How does a small helical protein grip a surface that is both greasy and positively charged? The site in question, on a TPM domain-containing protein from Thiotrichaceae, is largely helical and sets exposed tryptophans, leucines and a methionine among arginines and lysines. A binder has to cover the nonpolar side chains while accommodating the charges beside them.

The target sequence is: MVTVTKQQVSANSTRSTSRLKRWWRHALYMPWLTERYFKQDSLSQIEQAVKSAELGHVGEIVVIIEGNLPLKLAYYLDTQQRALDLFSHYQVWDTEYNSGMLLYVNICERQVELLADRGIHQFVTSEHWQTICEQVTSQFMQEHYVEGVLTGVQLIGQTLQAFYTARLQEPGNERSNRPILI

The starting binder, a 91-residue minibinder that meets the site with two helices, is: MSRDDDEERRRLIEELRELFRILFEEFARALRALLDEAREIRELARRRGGGDDDDEVRRRRRELRRKVRIFFRYFGALFRILVRAFRRALR

A model of the two together, with the target as the first chain:
Amino acid sequence: MVTVTKQQVSANSTRSTSRLKRWWRHALYMPWLTERYFKQDSLSQIEQAVKSAELGHVGEIVVIIEGNLPLKLAYYLDTQQRALDLFSHYQVWDTEYNSGMLLYVNICERQVELLADRGIHQFVTSEHWQTICEQVTSQFMQEHYVEGVLTGVQLIGQTLQAFYTARLQEPGNERSNRPILI
Amino acid sequence: MSRDDDEERRRLIEELRELFRILFEEFARALRALLDEAREIRELARRRGGGDDDDEVRRRRRELRRKVRIFFRYFGALFRILVRAFRRALR
């Protein structure tokens, strides 16, 4: 979980402006774009990437892809808060070694959030997760959404493999590897 | 009239400028997707023996035409609202 704020930039007077800009971006997003960006073949490709990324460690990777937020929520929630809510809602914390990972994608904001449970957070720096997020986001800026997600999943898997001695083949959960499309 | 009124007007104009930027960005994103889909349908028609009369080609064209109609209606309405707001702010 990324909680460290290194930048001292605090612009409280622009908070209302930021929420309005975010709201408009969600309001203007055409919902059919999500299915165009993430077709069934692409979702299957991501599912296989998640399966591969979970080999060799006990970490569990959940991918959630959301085109735009419901407009009521878009005014009040940023992508970080949305990812926290989804982490709880989909019970990503429910793993034996506290080793759940959420990769949350918000397409209209071209943002990704990466949330690690306690068992992972103690071994990997926030800067490392931020670097992965930046690589994914750079792909999103070029509208390479599937490529960005695949890169993110691969890098997460490599990170988890480097830090865990794992039971290969059987991470010990029933969780689906298919991305959740909202 | 005061300096505070001028600053509020200036801030409003800048807000509207940012909203126009977001509007055009999302318009362009959706338009590119619609143009890409049109290209894909033309390629499908070229590969199919029935050409433009193929059932799948006709189905996808109907769906695309519906998307295009909704797209221009939606963005047209929002564009007019923002133009009206901008003209009012410049008055």

All structures and binding outcomes here are computed, not measured. Each candidate is made from the best design so far, called the template, and compared with it.

After L12T and L90A, how well does the binder bind? Probably about as well as before. Binder positions 12, in the first helix, and 90, at the end of the second, make no lasting contact with the target before or after, which likely explains the indifference. Neither mutation is kept.

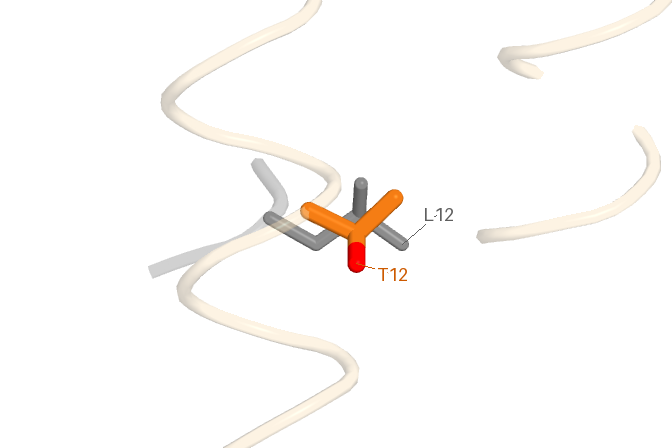
Binder mutation L12T, with no target residue near enough to draw; close-ups show old side chains in gray, new ones in orange and target residues in blue. Dashes in these pictures mark polar contacts in a single prediction; the discussion ignores those that don't recur across predictions.

With D6E and A33G, is binding tightened or loosened? Tightened, the prediction says. In the binder's first helix, A33 rests against target W32, whereas G33 makes a backbone hydrogen bond to target R36. Position 6 stays out of contact either way. The new bond is a plausible cause, though the mutations are not tested apart. This candidate becomes the template.

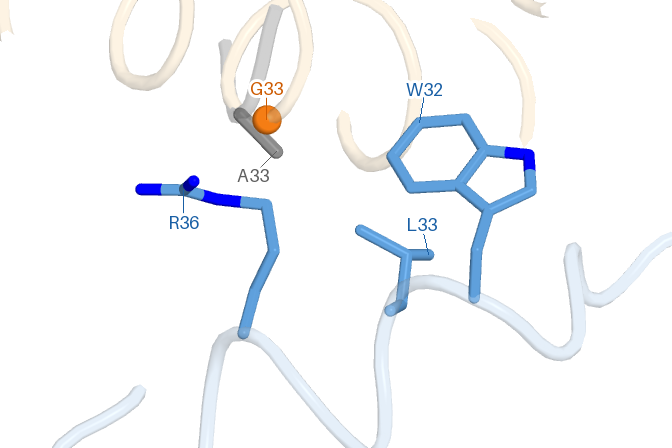
Binder mutation A33G beside target W32, L33 and R36.

Does the candidate with E18N and E25K gain or lose affinity? It is predicted to lose affinity. Binder E18 lies against target K21, which N18 only grazes, and K25 gives up the salt bridge from E25 to target R25. Binder E26 loses its bridge to that arginine too. Stripping acids from the first helix opposite basic residues probably costs more than a new bridge from binder E37 to target R36 returns.

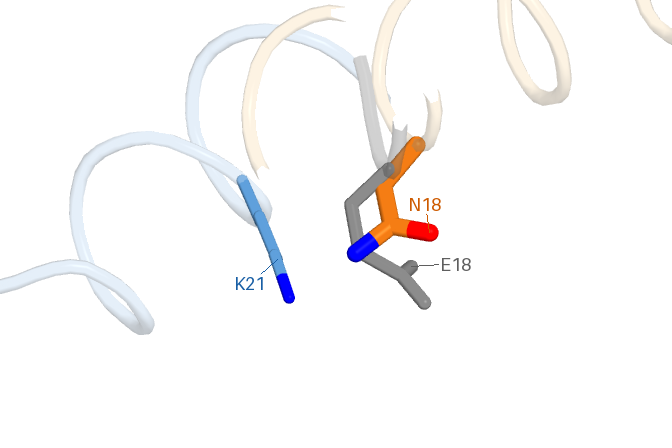
Binder mutation E18N beside target K21.

What happens to affinity when E26K and Y74F are introduced? Predicted affinity falls sharply, and no reliable bound arrangement emerges. In the template, binder E26 pairs with target R25 and touches target L28, while Y74, on the second helix, covers target L28 and M30 and hydrogen-bonds to the backbone of target A27. Lysine could repel the arginine and phenylalanine lacks the bonding hydroxyl, but their effects cannot be separated.

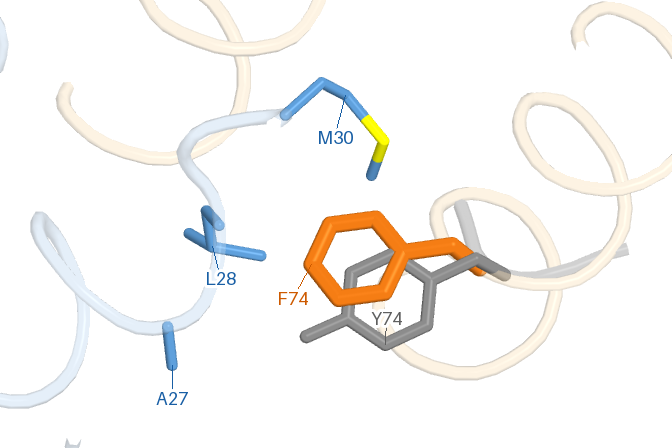
Binder mutation Y74F, overlaid on the template's pose, with target A27, L28 and M30.

What consequence does D36W have for binding? Modelled binding becomes much weaker. Binder D36, in the first helix, only brushes target R36. Tryptophan lies against that arginine, but binder G33 loses its hydrogen bond to it and binder R29 leaves target Y37. The bulky ring may disturb its neighbours, and it also removes a negative charge from a basic area.

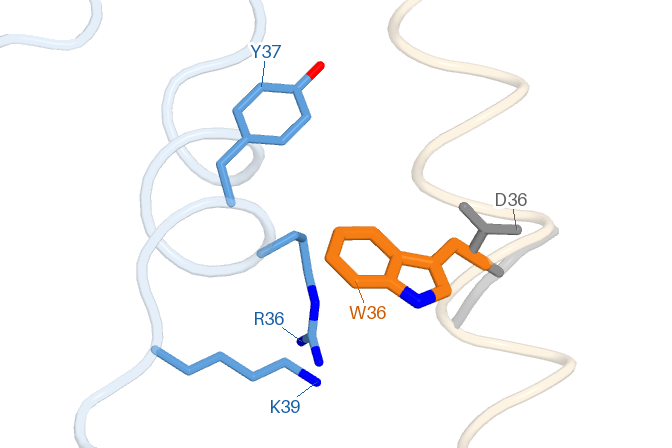
Binder mutation D36W with target R36, Y37 and K39.

After Y74L, how well does the binder bind? Probably better than before. Leucine keeps the contact with target M30 but gives up target L28 and the hydrogen bond to target A27. Elsewhere, binder L19 gains a backbone hydrogen bond to target W24, binder L82 reaches the same tryptophan, and binder E26 settles against target R25. A smaller nonpolar side chain seems to let both helices seat better. Y74L joins the template.

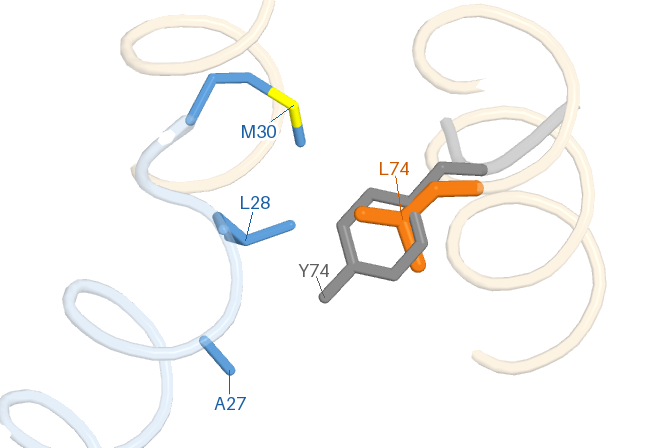
Binder mutation Y74L with target A27, L28 and M30.

With F75Y, is binding tightened or loosened? Loosened, by the look of the model. On the binder's second helix, tyrosine covers target L28 and M30 as phenylalanine does and adds a hydrogen bond to the L28 backbone. However, binder L78 loses contact with target W24, and binder L19 loses its bond to it. Accommodating the hydroxyl may shift the binder enough to outweigh the added bond.

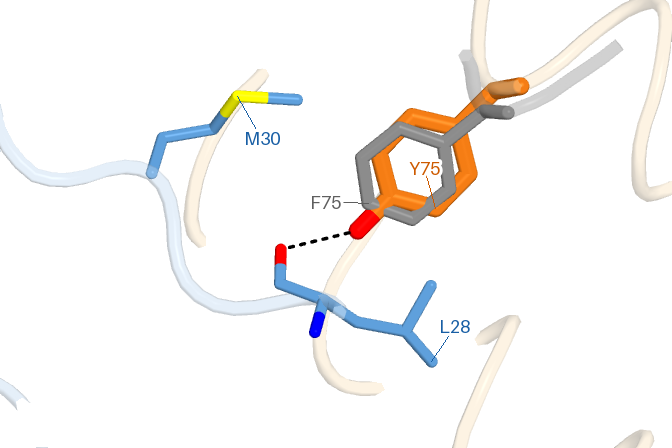
Binder mutation F75Y with target L28 and M30.

Does the candidate with R29Y and L74F gain or lose affinity? It is expected to lose a great deal. From the first helix, binder R29 lies along target Y29, L33 and Y37 and hydrogen-bonds to target Y145 and the backbone of target C108. Tyrosine abandons these for target R110 and E143. Binder F74 touches target L28 as well as M30, but the bond from binder L19 to target W24 disappears. Losing the arginine's network is a likely cause, though the returning ring at 74 may contribute.

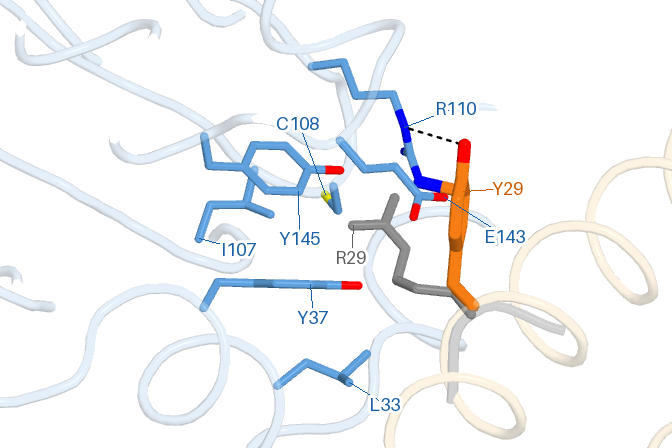
Binder mutation R29Y among target L33, Y37, I107, C108, R110, E143 and Y145.

What happens to affinity when E25D and A30R are introduced? It drops steeply in the prediction, which yields no trustworthy complex. In the template's first helix, E25 pairs with target R25 and A30 sits against target W32. Aspartate shortens the acid's reach, while arginine puts a long, charged side chain where a methyl group fits. Either might be responsible.

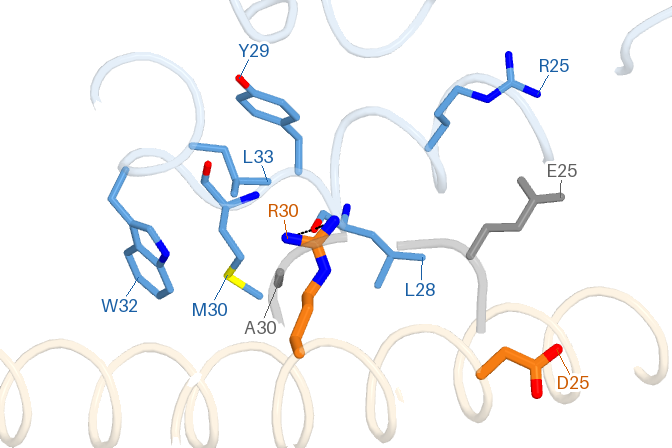
Binder mutations A30R and E25D with target R25, L28, Y29, M30, W32 and L33.

What consequence do E40L and L82W have for binding? Computed binding becomes far weaker. Binder E40, late in the first helix, forms salt bridges with target R36 and K39, which leucine cannot do. On the second helix, W82 fails to keep the contact that L82 makes with target W24. With contacts lost at both ends of the interface, the blame cannot be assigned to one mutation.

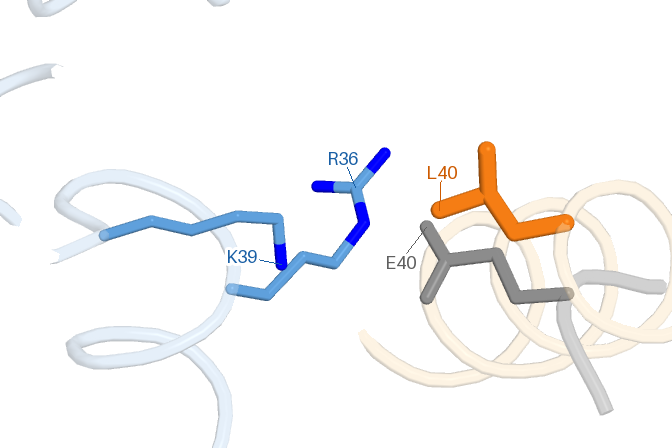
Binder mutation E40L with target R36 and K39.

After E40N, how well does the binder bind? Probably much less well than before. The short, neutral asparagine scarcely reaches target R36 and loses both salt bridges, while distant binder L19 and I22 lose interactions with target W24. Binder E37 picks up target R36, apparently without compensating. This lone mutation suggests that polarity is not enough at position 40.

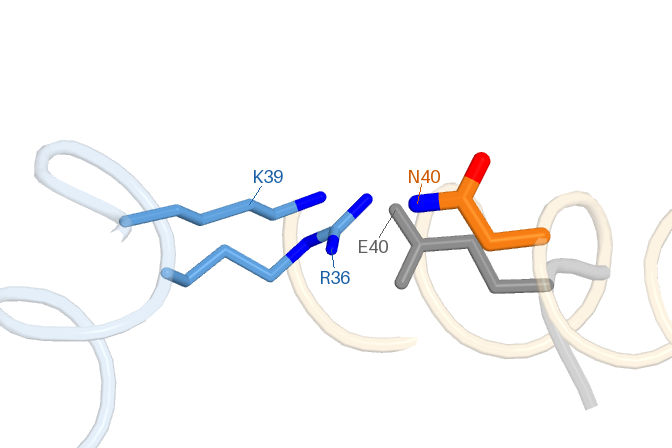
Binder mutation E40N with target R36 and K39.

With G33E, is binding tightened or loosened? Seemingly neither, in the model. Glutamate lies against target W32, L33 and Y37 and replaces glycine's backbone bond to target R36 with a salt bridge. Meanwhile, binder R29 loses its bond to the backbone of target C108, and binder E26 fits less closely against target R25. Gains and losses may cancel, so position 33 need not be tiny. The template keeps glycine.

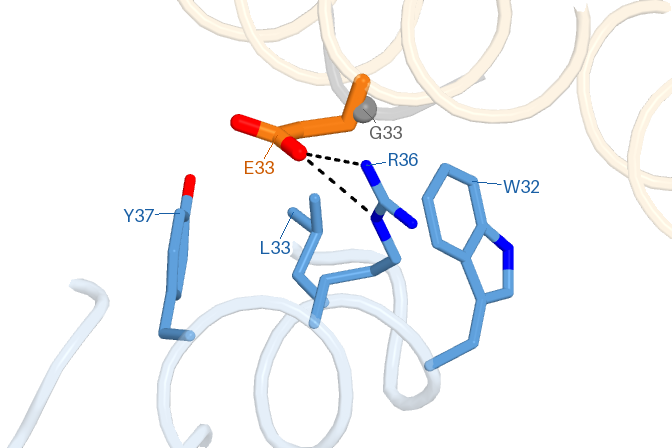
Binder mutation G33E with target W32, L33, R36 and Y37.

Does the candidate with E26Q and E40D gain or lose affinity? Neither; predicted affinity is about unchanged. Binder D40 preserves the salt bridges to target R36 and K39. Binder Q26 still touches target L28 and trades its bridge with target R25 for a hydrogen bond to that residue's backbone, while binder E25 switches to target R110. Charge thus appears to matter more than length at 40, and to be negotiable at 26 in this pairing. Neither mutation is carried forward.

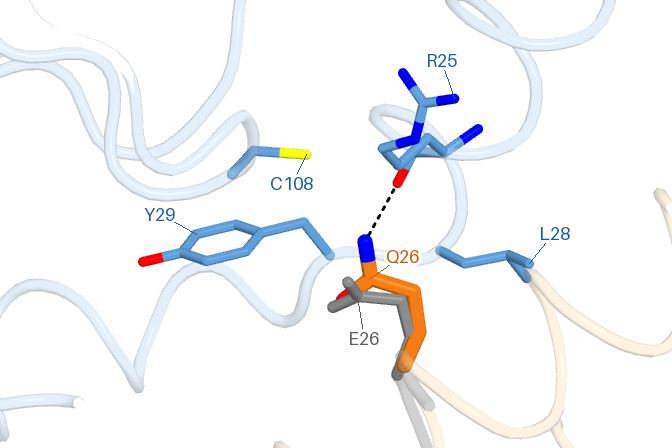
Binder mutation E26Q with target R25, L28, Y29 and C108.

What happens to affinity when F75V is introduced? It is predicted to fall. Valine keeps no stable contact with target L28 or M30, both of which phenylalanine covers, and binder L19 and I22 lose interactions with target W24. Taken with F75Y, this suggests that the patch suits a side chain with an aromatic ring's reach and no polar tip.

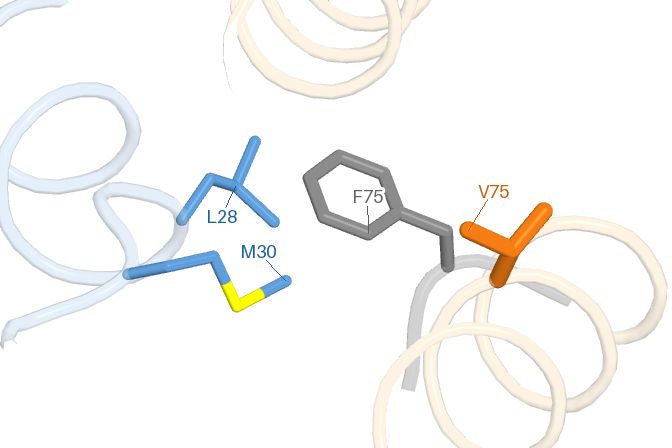
Binder mutation F75V with target L28 and M30.

What consequence does E40Q have for binding? Modelled binding becomes weaker. Glutamine matches glutamate's length and hydrogen-bonds to target K39, but cannot form salt bridges. Binder D36 takes up target R36, while binder G33 loses its bond to it. The milder loss than with asparagine may reflect glutamine's longer reach, but both point to a need for negative charge.

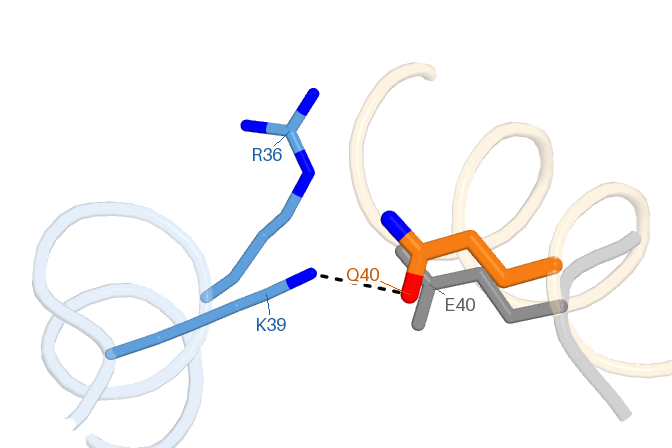
Binder mutation E40Q with target R36 and K39.

After R29W and K67H, how well does the binder bind? Probably far less well, and the model cannot place it with confidence. A rigid tryptophan is unlikely to reproduce the hydrogen bonds from binder R29 to target C108 and Y145. Histidine may also lack the reach with which K67, on the binder's second helix, lies against target W32. Both aromatic replacements of R29 fare poorly, though each comes with another mutation.

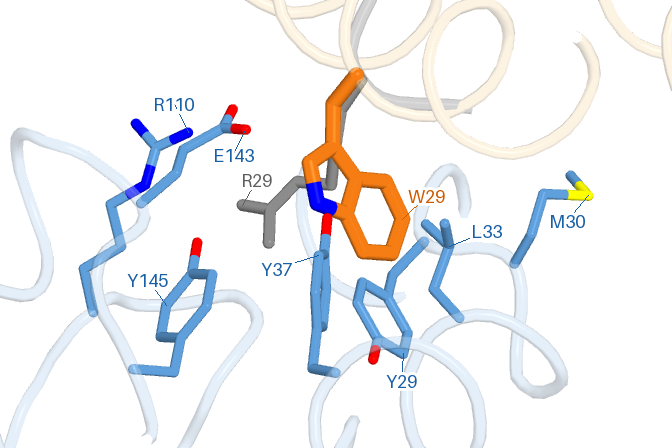
Binder mutation R29W, overlaid on the template's pose, with target Y29, M30, L33, Y37, R110, E143 and Y145.

With L19I and L34Y, is binding tightened or loosened? Greatly loosened, according to the prediction. Both first-helix positions keep their tryptophan partners, I19 touching target W24 and Y34 touching target W32. Yet the backbone bond at 19 is gone, binder A30 leaves target W32, and binder F75 leaves target L28. Altered branching or added bulk may unsettle the fit, though the contacts do not fully explain so large a loss.

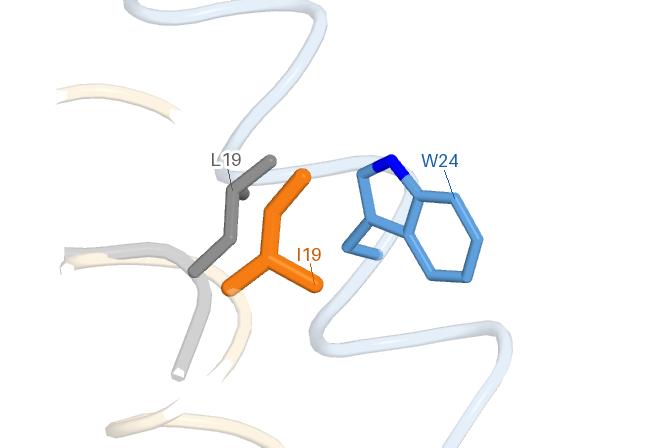
Binder mutation L19I with target W24.

Does the L78A candidate gain or lose affinity? It is predicted to gain. On the binder's second helix, alanine keeps touching target W24 but releases target L28. Binder L74 takes over that contact and binder F71 reaches target M30, although binder A30 leaves target W32. Trimming the side chain seems to let its neighbours close in on the nonpolar patch. L78A joins the template.

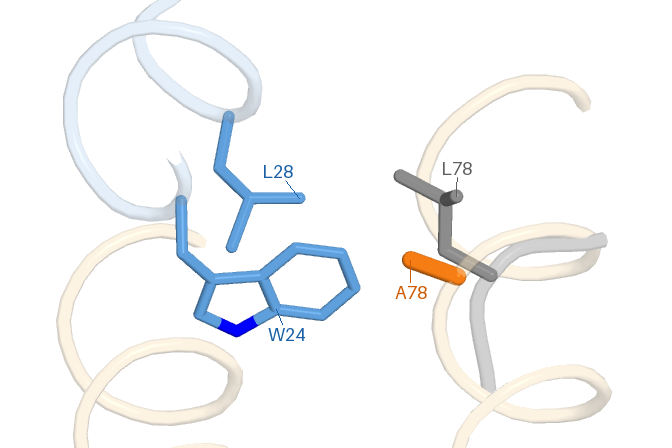
Binder mutation L78A with target W24 and L28.

That candidate is the best overall. It carries D6E, A33G, Y74L and L78A, has a confidently modelled interface, and is predicted to bind far better than the starting design.

Its sequence is: MSRDDEEERRRLIEELRELFRILFEEFARALRGLLDEAREIRELARRRGGGDDDDEVRRRRRELRRKVRIFFRLFGAAFRILVRAFRRALR

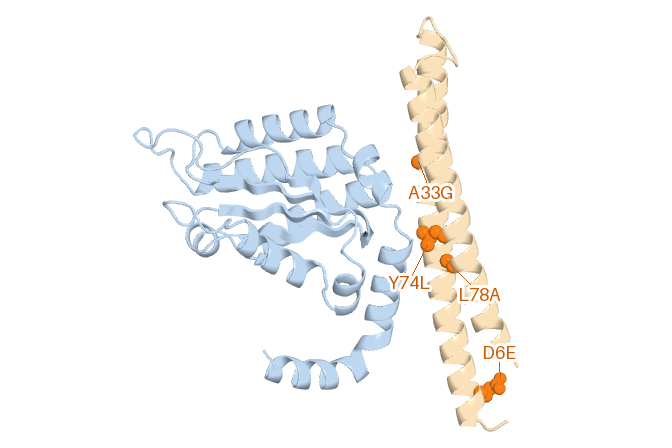
The final complex, with the target in pale blue, the binder in pale orange and side chains that differ from the start as orange spheres.

What does this target want from a binder? The predictions favor a close, uncrowded nonpolar surface. Binder L19, I22, A78 and L82 meet target W24, binder L74 and F75 cover target L28 and M30, and binder L34 and K67 lie against target W32. Leucine is preferred to tyrosine at binder position 74 and alanine to leucine at 78, but 75 does better with phenylalanine than with valine or tyrosine.

Around that surface, the predictions favor acids opposite the target's bases, most clearly glutamate or aspartate at binder position 40 for target R36 and K39. Evidence from paired mutations also supports keeping binder E25 and E26 near target R25, with glutamine tolerated at 26, and binder R29 for its bonds to target Y145 and the backbone of target I107 and C108. Binder position 33 accepts glycine or glutamate. The binder changes to avoid are neutral residues at 40, tryptophan at 36 and, less certainly, lysine at 25 or 26, aromatic rings at 29 and added bulk at 30, 34 or 82.